# Mutating a minibinder against a WYL domain-containing protein

The target was a WYL domain-containing protein from Deferribacterales.

Target sequence: MLLNLHERVRVGAVFDSSPKPVWFSLSGEKVVVKEICYRWKERSGSDIIHKYTVTDGFNVFELSFSAMDACWYLEAMDEGDGK

Starting binder sequence: SNLEFSPSRKAFYVRVMARHYKNFSKDRQADLVRTLGKLMKMPEAEVRESLETGDLSSILAQQ

Backbone model:
Amino acid sequence: MLLNLHERVRVGAVFDSSPKPVWFSLSGEKVVVKEICYRWKERSGSDIIHKYTVTDGFNVFELSFSAMDACWYLEAMDEGDGK
Amino acid sequence: SNLEFSPSRKAFYVRVMARHYKNFSKDRQADLVRTLGKLMKMPEAEVRESLETGDLSSILAQQ
Repeated sequence: MLLNLHERVRVGAVFDSSPKPVWFSLSGEKVVVKEICYRWKERSGSDIIHKYTVTDGFNVFELSFSAMDACWYLEAMDEGDGK
Repeated sequence: SNLEFSPSRKAFYVRVMARHYKNFSKDRQADLVRTLGKLMKMPEAEVRESLETGDLSSILAQQ
């Protein structure tokens, strides 16, 4: 089942021309981004939200980065394949 | 993508992206339709129909 969230998350990212997430912390564990499956931007008022669908090779997640807040969020995740 | 997706991972990816489809611009919608058509090995017209209606049953049956 797909969970809709909006939780602040710690992300290791490379900032080249735009932020590129490399890993994030989930429940105290490091999740390594194996592939960015899709990326896009959304406007939210005066903010630009960078959006990413990523996989660690096992599950799919949606991450976002608020340019105005300089913060990352976990927006959605699979509830877990083992469930 | 150069990575092989398992059927369950493809299903989750499709479901995640379908939630955003109607909020995308027309150009982004076309790009997503093309991307998912390649991933699911489906004609773009069938992918677009599924995303427009919100009925993902046929796209997910490609598993």

All structures and binding outcomes here were predicted by computation, and none was measured in an experiment.

## Design 1: Y13E

Tyr13, in the binder's first helix, lay against the target's Cys37, Tyr38 and Thr53 and hydrogen-bonded to the Cys37 backbone. With glutamate in its place, computed binding went down, and the starting sequence remained the reference. The variant could not be placed reliably on the target. A likely reason was the cost of burying a negative charge against an uncharged patch.

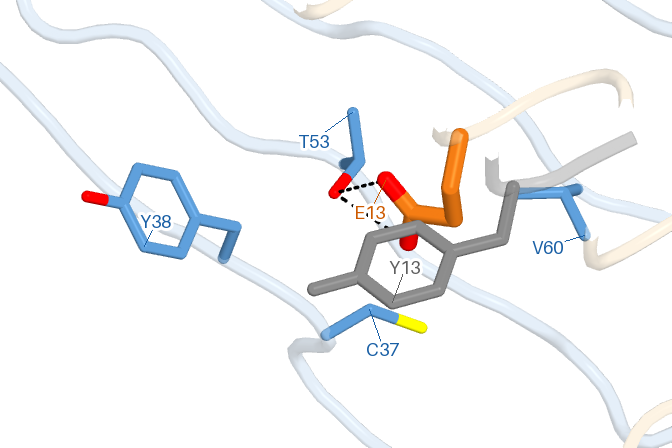
Y13E beside target Cys37, Tyr38 and Thr53, with the old side chain in gray, the new one in orange and target residues in blue. Throughout, dashed lines are the polar contacts of just the one model drawn; the text follows the consensus of the predictions, so the two can differ.

## Design 2: F12L

Leucine replaced the neighboring Phe12, whose ring touched the target's Val60 and Asp78. The result was a poorer predicted binder, and its position on the target was uncertain. Leucine probably gave up some of the ring's contact surface while offering nothing to the polar groups nearby.

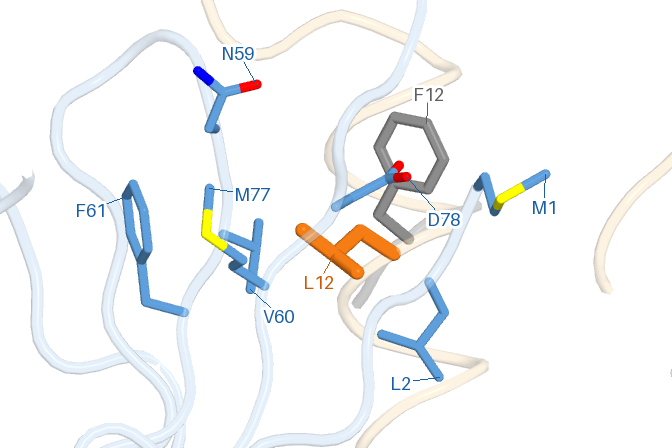
F12L among target Asn59, Val60 and Asp78.

## Design 3: V16Y

One helical turn further along, Val16 met the target's Leu2 and Glu62. Mutating it to tyrosine sent computed binding sharply down. No dependable model of the complex emerged, but a large aromatic ring may simply have been too bulky for a space that suited valine.

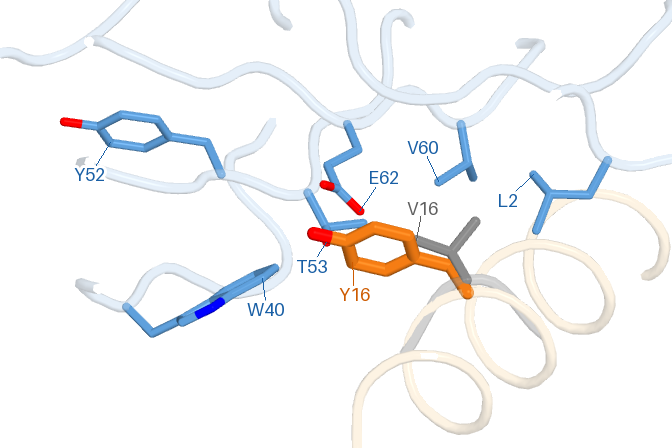
V16Y laid onto the earlier design's pose, near target Leu2, Trp40, Val60 and Glu62.

## Design 4: S8Y

Ser8, early in the first helix, had no lasting contact with the target. Tyrosine here left computed binding essentially unchanged, and the mutation was not kept. The new ring did reach the target's Asp78 and hydrogen-bonded to it. An exposed hydrogen bond competes with water, which may explain why this one brought no clear benefit.

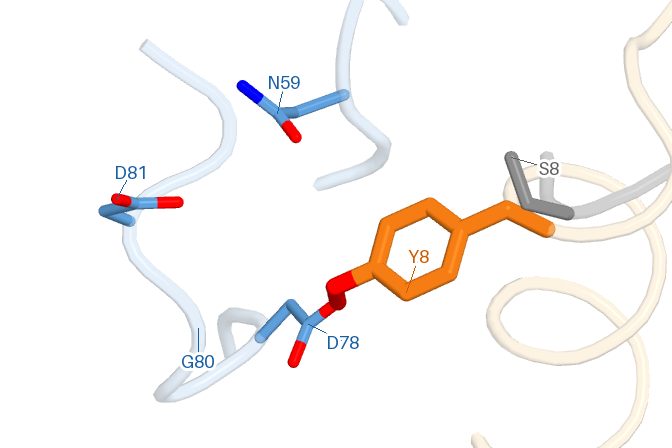
S8Y near target Asn59, Asp78 and Gly80.

## Design 5: L32V

In the binder's second helix, Leu32 rested against the target's Tyr38 and hydrogen-bonded to it through the backbone. Valine made this a much poorer predicted binder, with no trustworthy bound arrangement. Being shorter and branched close to the backbone, valine may have fitted the ring less well and also weakened the helix.

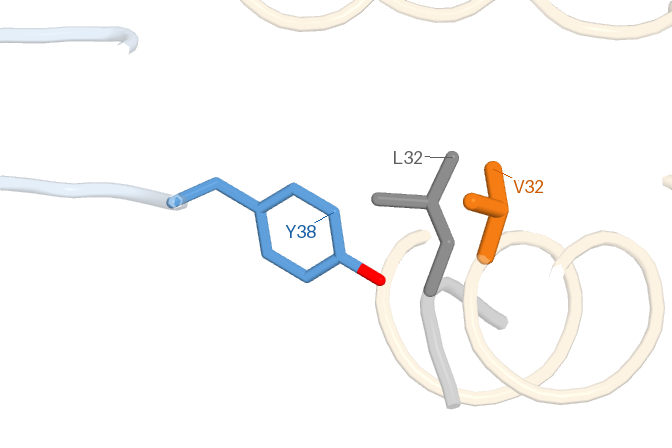
L32V next to target Tyr38.

## Design 6: R9L

Arg9, in the first helix, touched the target's Gly57 and Val60 and donated a hydrogen bond to the Gly57 backbone. When it became leucine, computed binding went up by a large margin, and this design became the reference.

Leu9 made no such hydrogen bond but nestled against Gly57, Asn59 and Val60, while the binder's Phe5 gained contact with the target's Glu35. A compact nonpolar side chain probably covered this target loop at less cost than arginine, which is flexible and reluctant to shed its water.

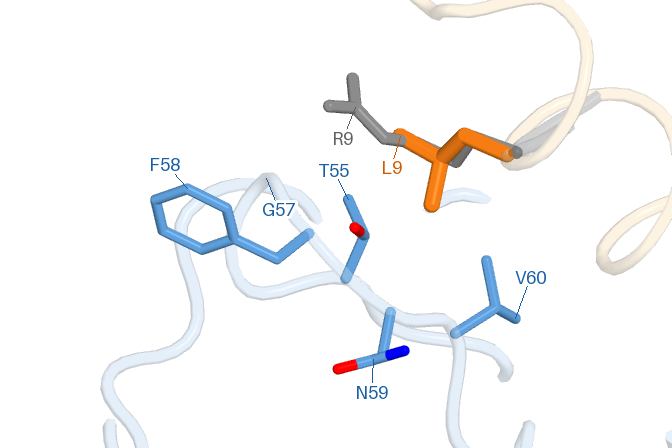
R9L beside target Gly57, Phe58, Asn59 and Val60.

## Design 7: R19M

Methionine was substituted for Arg19, which leaned on the target's Leu2 and hydrogen-bonded to Asn4 from late in the first helix. Computed binding fell steeply, and the binding geometry was left in doubt. Methionine keeps much of arginine's length but lacks its charge and hydrogen-bond donors, suggesting that the polar tip mattered near the target's Asn4 and Glu62.

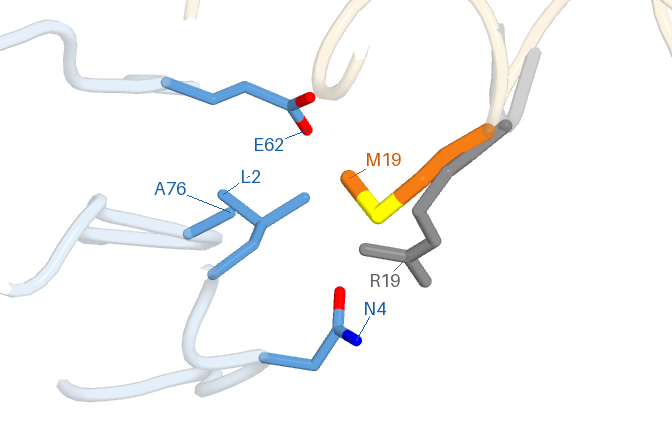
R19M with target Leu2, Asn4 and Glu62.

## Design 8: R28Y

In the reference, Arg28 of the second helix lay along the target's Tyr38. Exchanging it for tyrosine gave a far poorer predicted binder. Tyr28 touched the target's Trp40 instead; elsewhere, binder Asp31 gained contact with Tyr38 and binder Phe5 lost Glu35. These shifts did not readily explain so large a drop, though arginine's charge or flexibility may have been important.

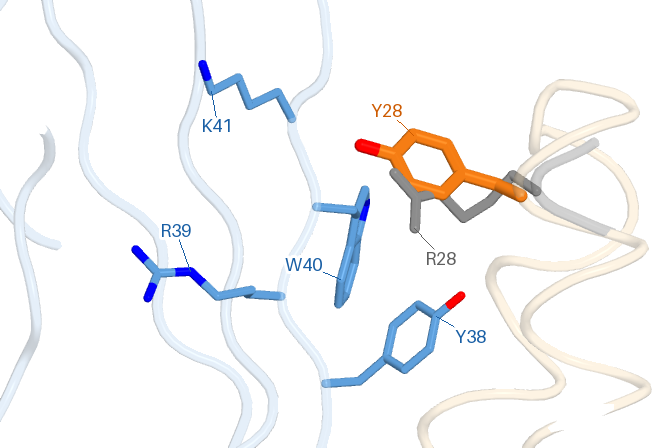
R28Y alongside target Tyr38, Arg39, Trp40 and Lys41.

## Design 9: R28E

The same Arg28, in contact with the target's Tyr38, was next changed to glutamate. Computed binding again went far down, this time without a reliable placement. An acid would be a poor partner for aromatic faces and backbone carbonyls. Together with R28Y, this pointed to a preference for a long, positively charged side chain.

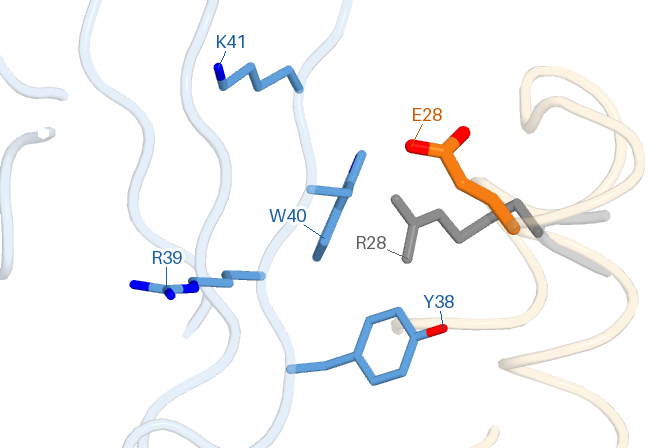
R28E near the target stretch from Tyr38 to Lys41.

## Design 10: F12W

Phe12, still against the target's Val60 and Asp78, was mutated to tryptophan. This design was a much poorer predicted binder, and its contacts could not be assigned with confidence. The larger, rigid ring may have crowded the site. As with F12L, changing the size of the nonpolar side chain did not help.

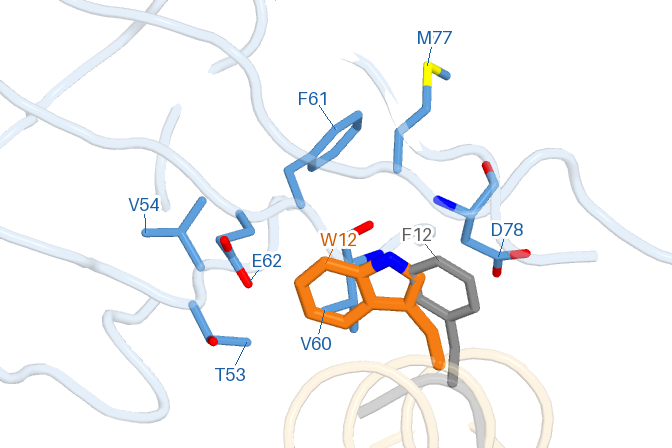
F12W laid onto the earlier design's pose, among target Val60, Phe61, Met77 and Asp78.

## Design 11: F12K

Lysine then took the place of Phe12 beside the target's Val60 and Asp78. Computed binding went up, and F12K joined R9L in the reference.

Lys12 retained those contacts, extended to the target's Glu79 and Gly80, and hydrogen-bonded to Asn59 and the Phe58 backbone, although binder Leu9 lost touch with Val60. Lysine probably suited the mixed character of the site. Its slender hydrocarbon stem could cover Val60, while its amine reached polar partners in an acidic neighborhood, a combination that leucine and tryptophan could not match.

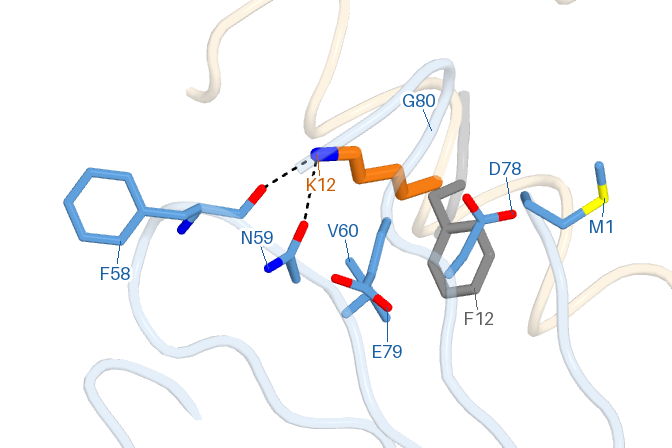
F12K with target Phe58, Asn59, Val60, Asp78, Glu79 and Gly80.

## Design 12: L32F

Leu32, a partner of the target's Tyr38, was changed to phenylalanine. Computed binding held about level, so the reference kept leucine. Phe32 still met Tyr38, but binder Thr35 lost its contact with that ring, and binder Tyr13 lost its hydrogen bond to the target's Cys37. There seemed to be room for an aromatic side chain, with any gain perhaps offset by those losses.

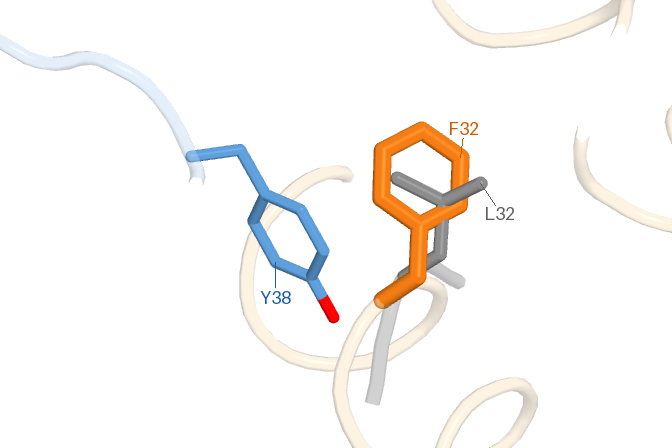
L32F beside target Tyr38.

## Design 13: Y13V

Valine replaced Tyr13, which touched the target's Cys37, Tyr38 and Thr53 and hydrogen-bonded to the Cys37 backbone. The design was a better predicted binder and became the reference, now carrying R9L/F12K/Y13V.

Val13 sat against Cys37 and Val60. Elsewhere in the binder, Leu3 moved from the target's Glu35 to Gly57, Lys12 traded contact with Glu79 for a hydrogen bond to the Gly80 backbone, and Arg15 reached Leu2. The smaller side chain may have let the helix settle more favorably. Set beside Y13E, this suggested that nonpolar character mattered more here than tyrosine's hydrogen bond.

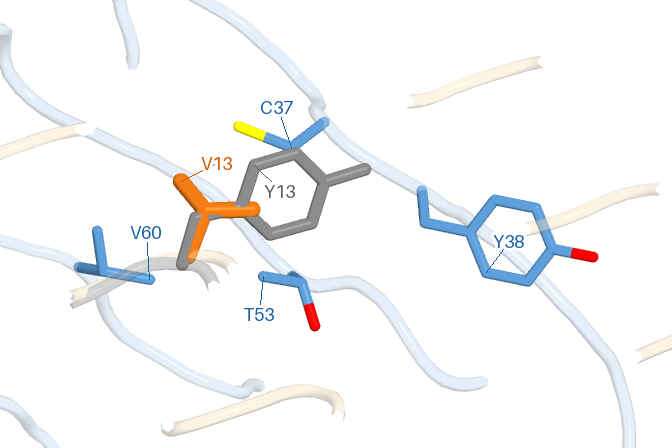
Y13V among target Cys37, Tyr38, Thr53 and Val60.

## Design 14: R15K

Arg15, in the first helix, touched the target's Leu2 and formed a salt bridge with Asp78. Lysine made little difference to computed binding and was not carried forward. Lys15 stayed against Leu2 but no longer engaged Asp78, so that particular salt bridge appeared dispensable, at least while a positive charge remained nearby.

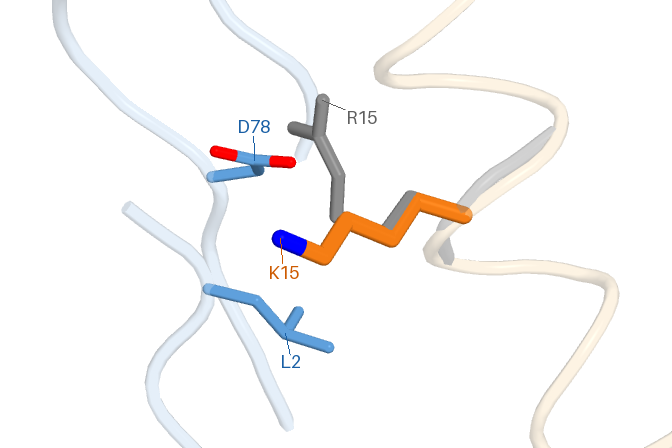
R15K with target Leu2 and Asp78.

## Design 15: M17T

Met17 stretched from the first helix to the target's Tyr38, Trp40 and Thr53. With threonine there, computed binding went down. Thr17 kept Tyr38 and hydrogen-bonded to Thr53 but lost Trp40. Binder Phe5, Phe24 and Leu32 gained interactions, whereas Leu3 and Arg15 lost packing. The new hydrogen bond apparently could not replace a long, pliable side chain filling the space beside the aromatic rings.

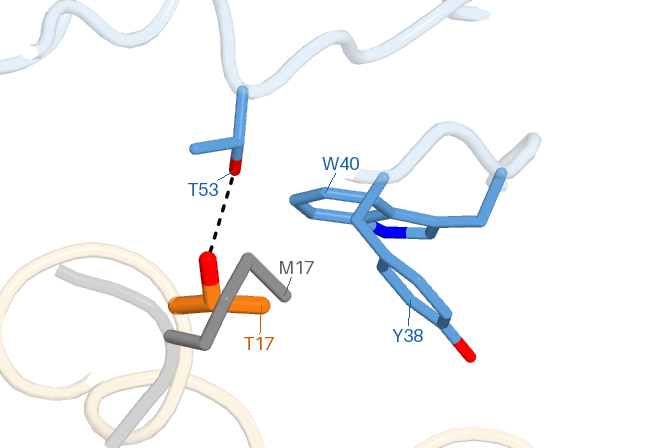
M17T near target Tyr38, Trp40 and Thr53.

## Design 16: L32I

Leu32, against the target's Tyr38, was swapped for its isomer isoleucine. A poorer predicted binder resulted. Ile32 still touched Tyr38, while packing shifted around binder Leu3, Phe5, Arg15 and Arg19, so the contacts offered no clear cause. Isoleucine and valine both branch at the beta carbon, unlike leucine and phenylalanine, and that shape may have been awkward in this helix.

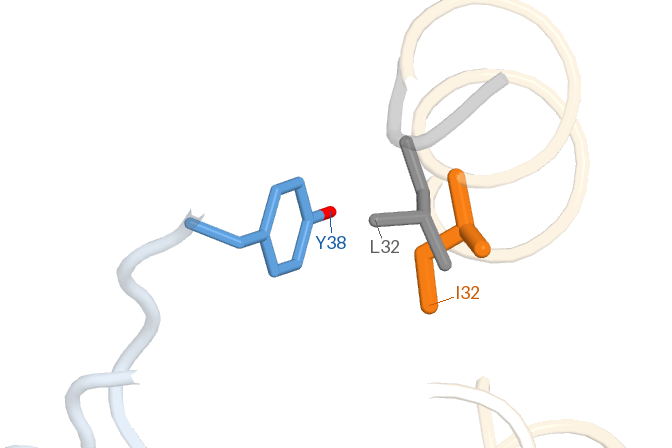
L32I next to target Tyr38.

## Design 17: L9N

By now Leu9 covered the target's Gly57, Phe58 and Asn59. Asparagine, similar in size but polar, lowered computed binding. Asn9 gave up those loop contacts and hydrogen-bonded to the target's Thr55, amid mixed gains and losses elsewhere. Both arginine and asparagine had made a hydrogen bond here and both trailed leucine, which supported the idea that the loop favored nonpolar cover.

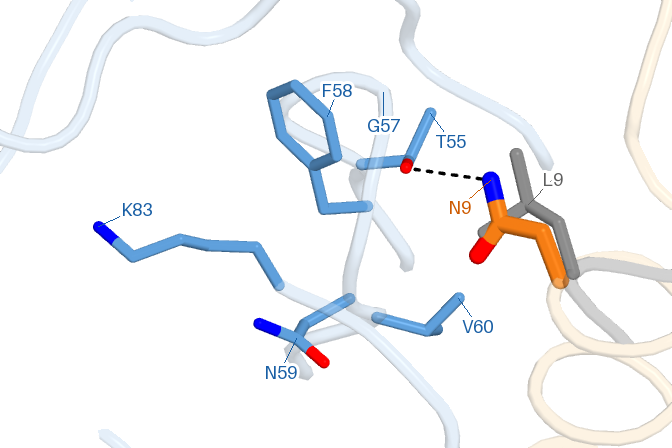
L9N beside target Thr55, Gly57, Phe58 and Asn59.

## Design 18: L32D

Aspartate was introduced where Leu32 met the target's Tyr38. Computed binding declined. Asp32 only grazed the ring, and packing was redistributed around binder Leu3, Phe5, Lys12 and Arg15. A short, charged side chain with little tendency to form helices was probably ill suited to covering an aromatic surface.

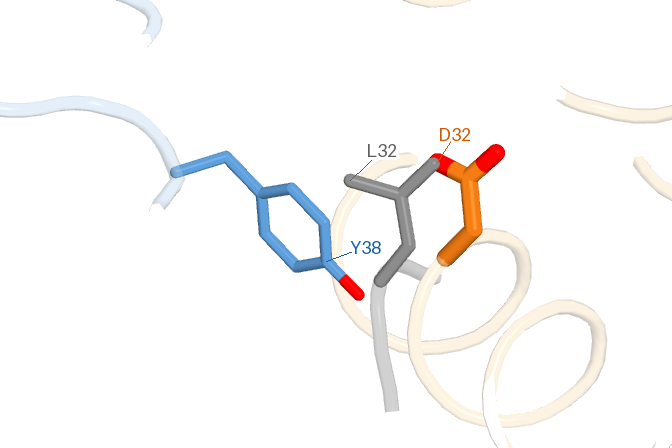
L32D with target Tyr38.

## Design 19: D31L

Asp31, in the second helix, both touched and hydrogen-bonded to the target's Tyr38. Its mutation to leucine produced a poorer predicted binder, leaving the reference unchanged. Leu31 made only glancing contact with Tyr38, whose hydroxyl had probably lost a useful acceptor. Binder Leu3 and Arg15 also lost packing, but this recurred with several unrelated mutations and may have said little about position 31.

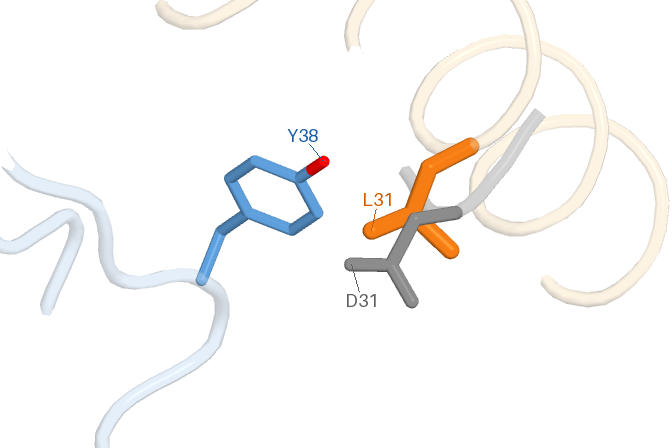
D31L near target Tyr38.

## The final design: R9L/F12K/Y13V

Design 13 was the best overall. It was a far better predicted binder than the starting sequence, and its interface was modelled with confidence.

Final binder sequence: SNLEFSPSLKAKVVRVMARHYKNFSKDRQADLVRTLGKLMKMPEAEVRESLETGDLSSILAQQ

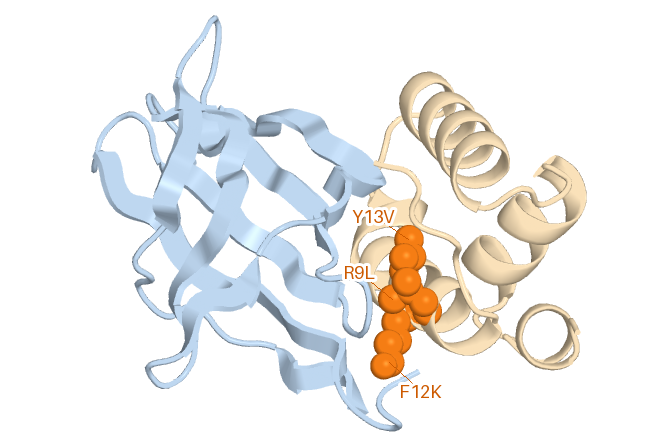
The whole final complex, with the target in pale blue, the binder in pale orange and the R9L/F12K/Y13V side chains as orange spheres.

## What the predictions favored for this target

The binder's first helix carried much of the interface. The predictions favored leucine at position 9 over the target's Gly57 to Asn59 loop, lysine at 12 to cross Val60 and reach polar groups beyond it, and a small nonpolar residue at 13 against Cys37 and Val60. They also favored a compact valine at 16, a long methionine at 17 beside the target's Tyr38 and Trp40, and arginine at 19, which in the final model hydrogen-bonded to Asn4 and formed a salt bridge with Glu62. Binder positions 8 and 15 each tolerated the mutation tried.

The second helix engaged the target's Tyr38 and Trp40. Here the preferred binder residues were arginine at 28, which ended up against Trp40 and hydrogen-bonded to the target's Lys41 backbone, aspartate at 31 as a hydrogen-bond partner for Tyr38, and leucine or phenylalanine at 32 to cover that ring.

The predictions argued against acidic residues at binder positions 13, 28 and 32, tryptophan or leucine at 12, tyrosine at 16 or 28, and beta-branched residues at 32. They likewise disfavored removing the polar groups at 19 and 31, or trading nonpolar contact at 9 and 17 for a hydrogen bond from a short side chain.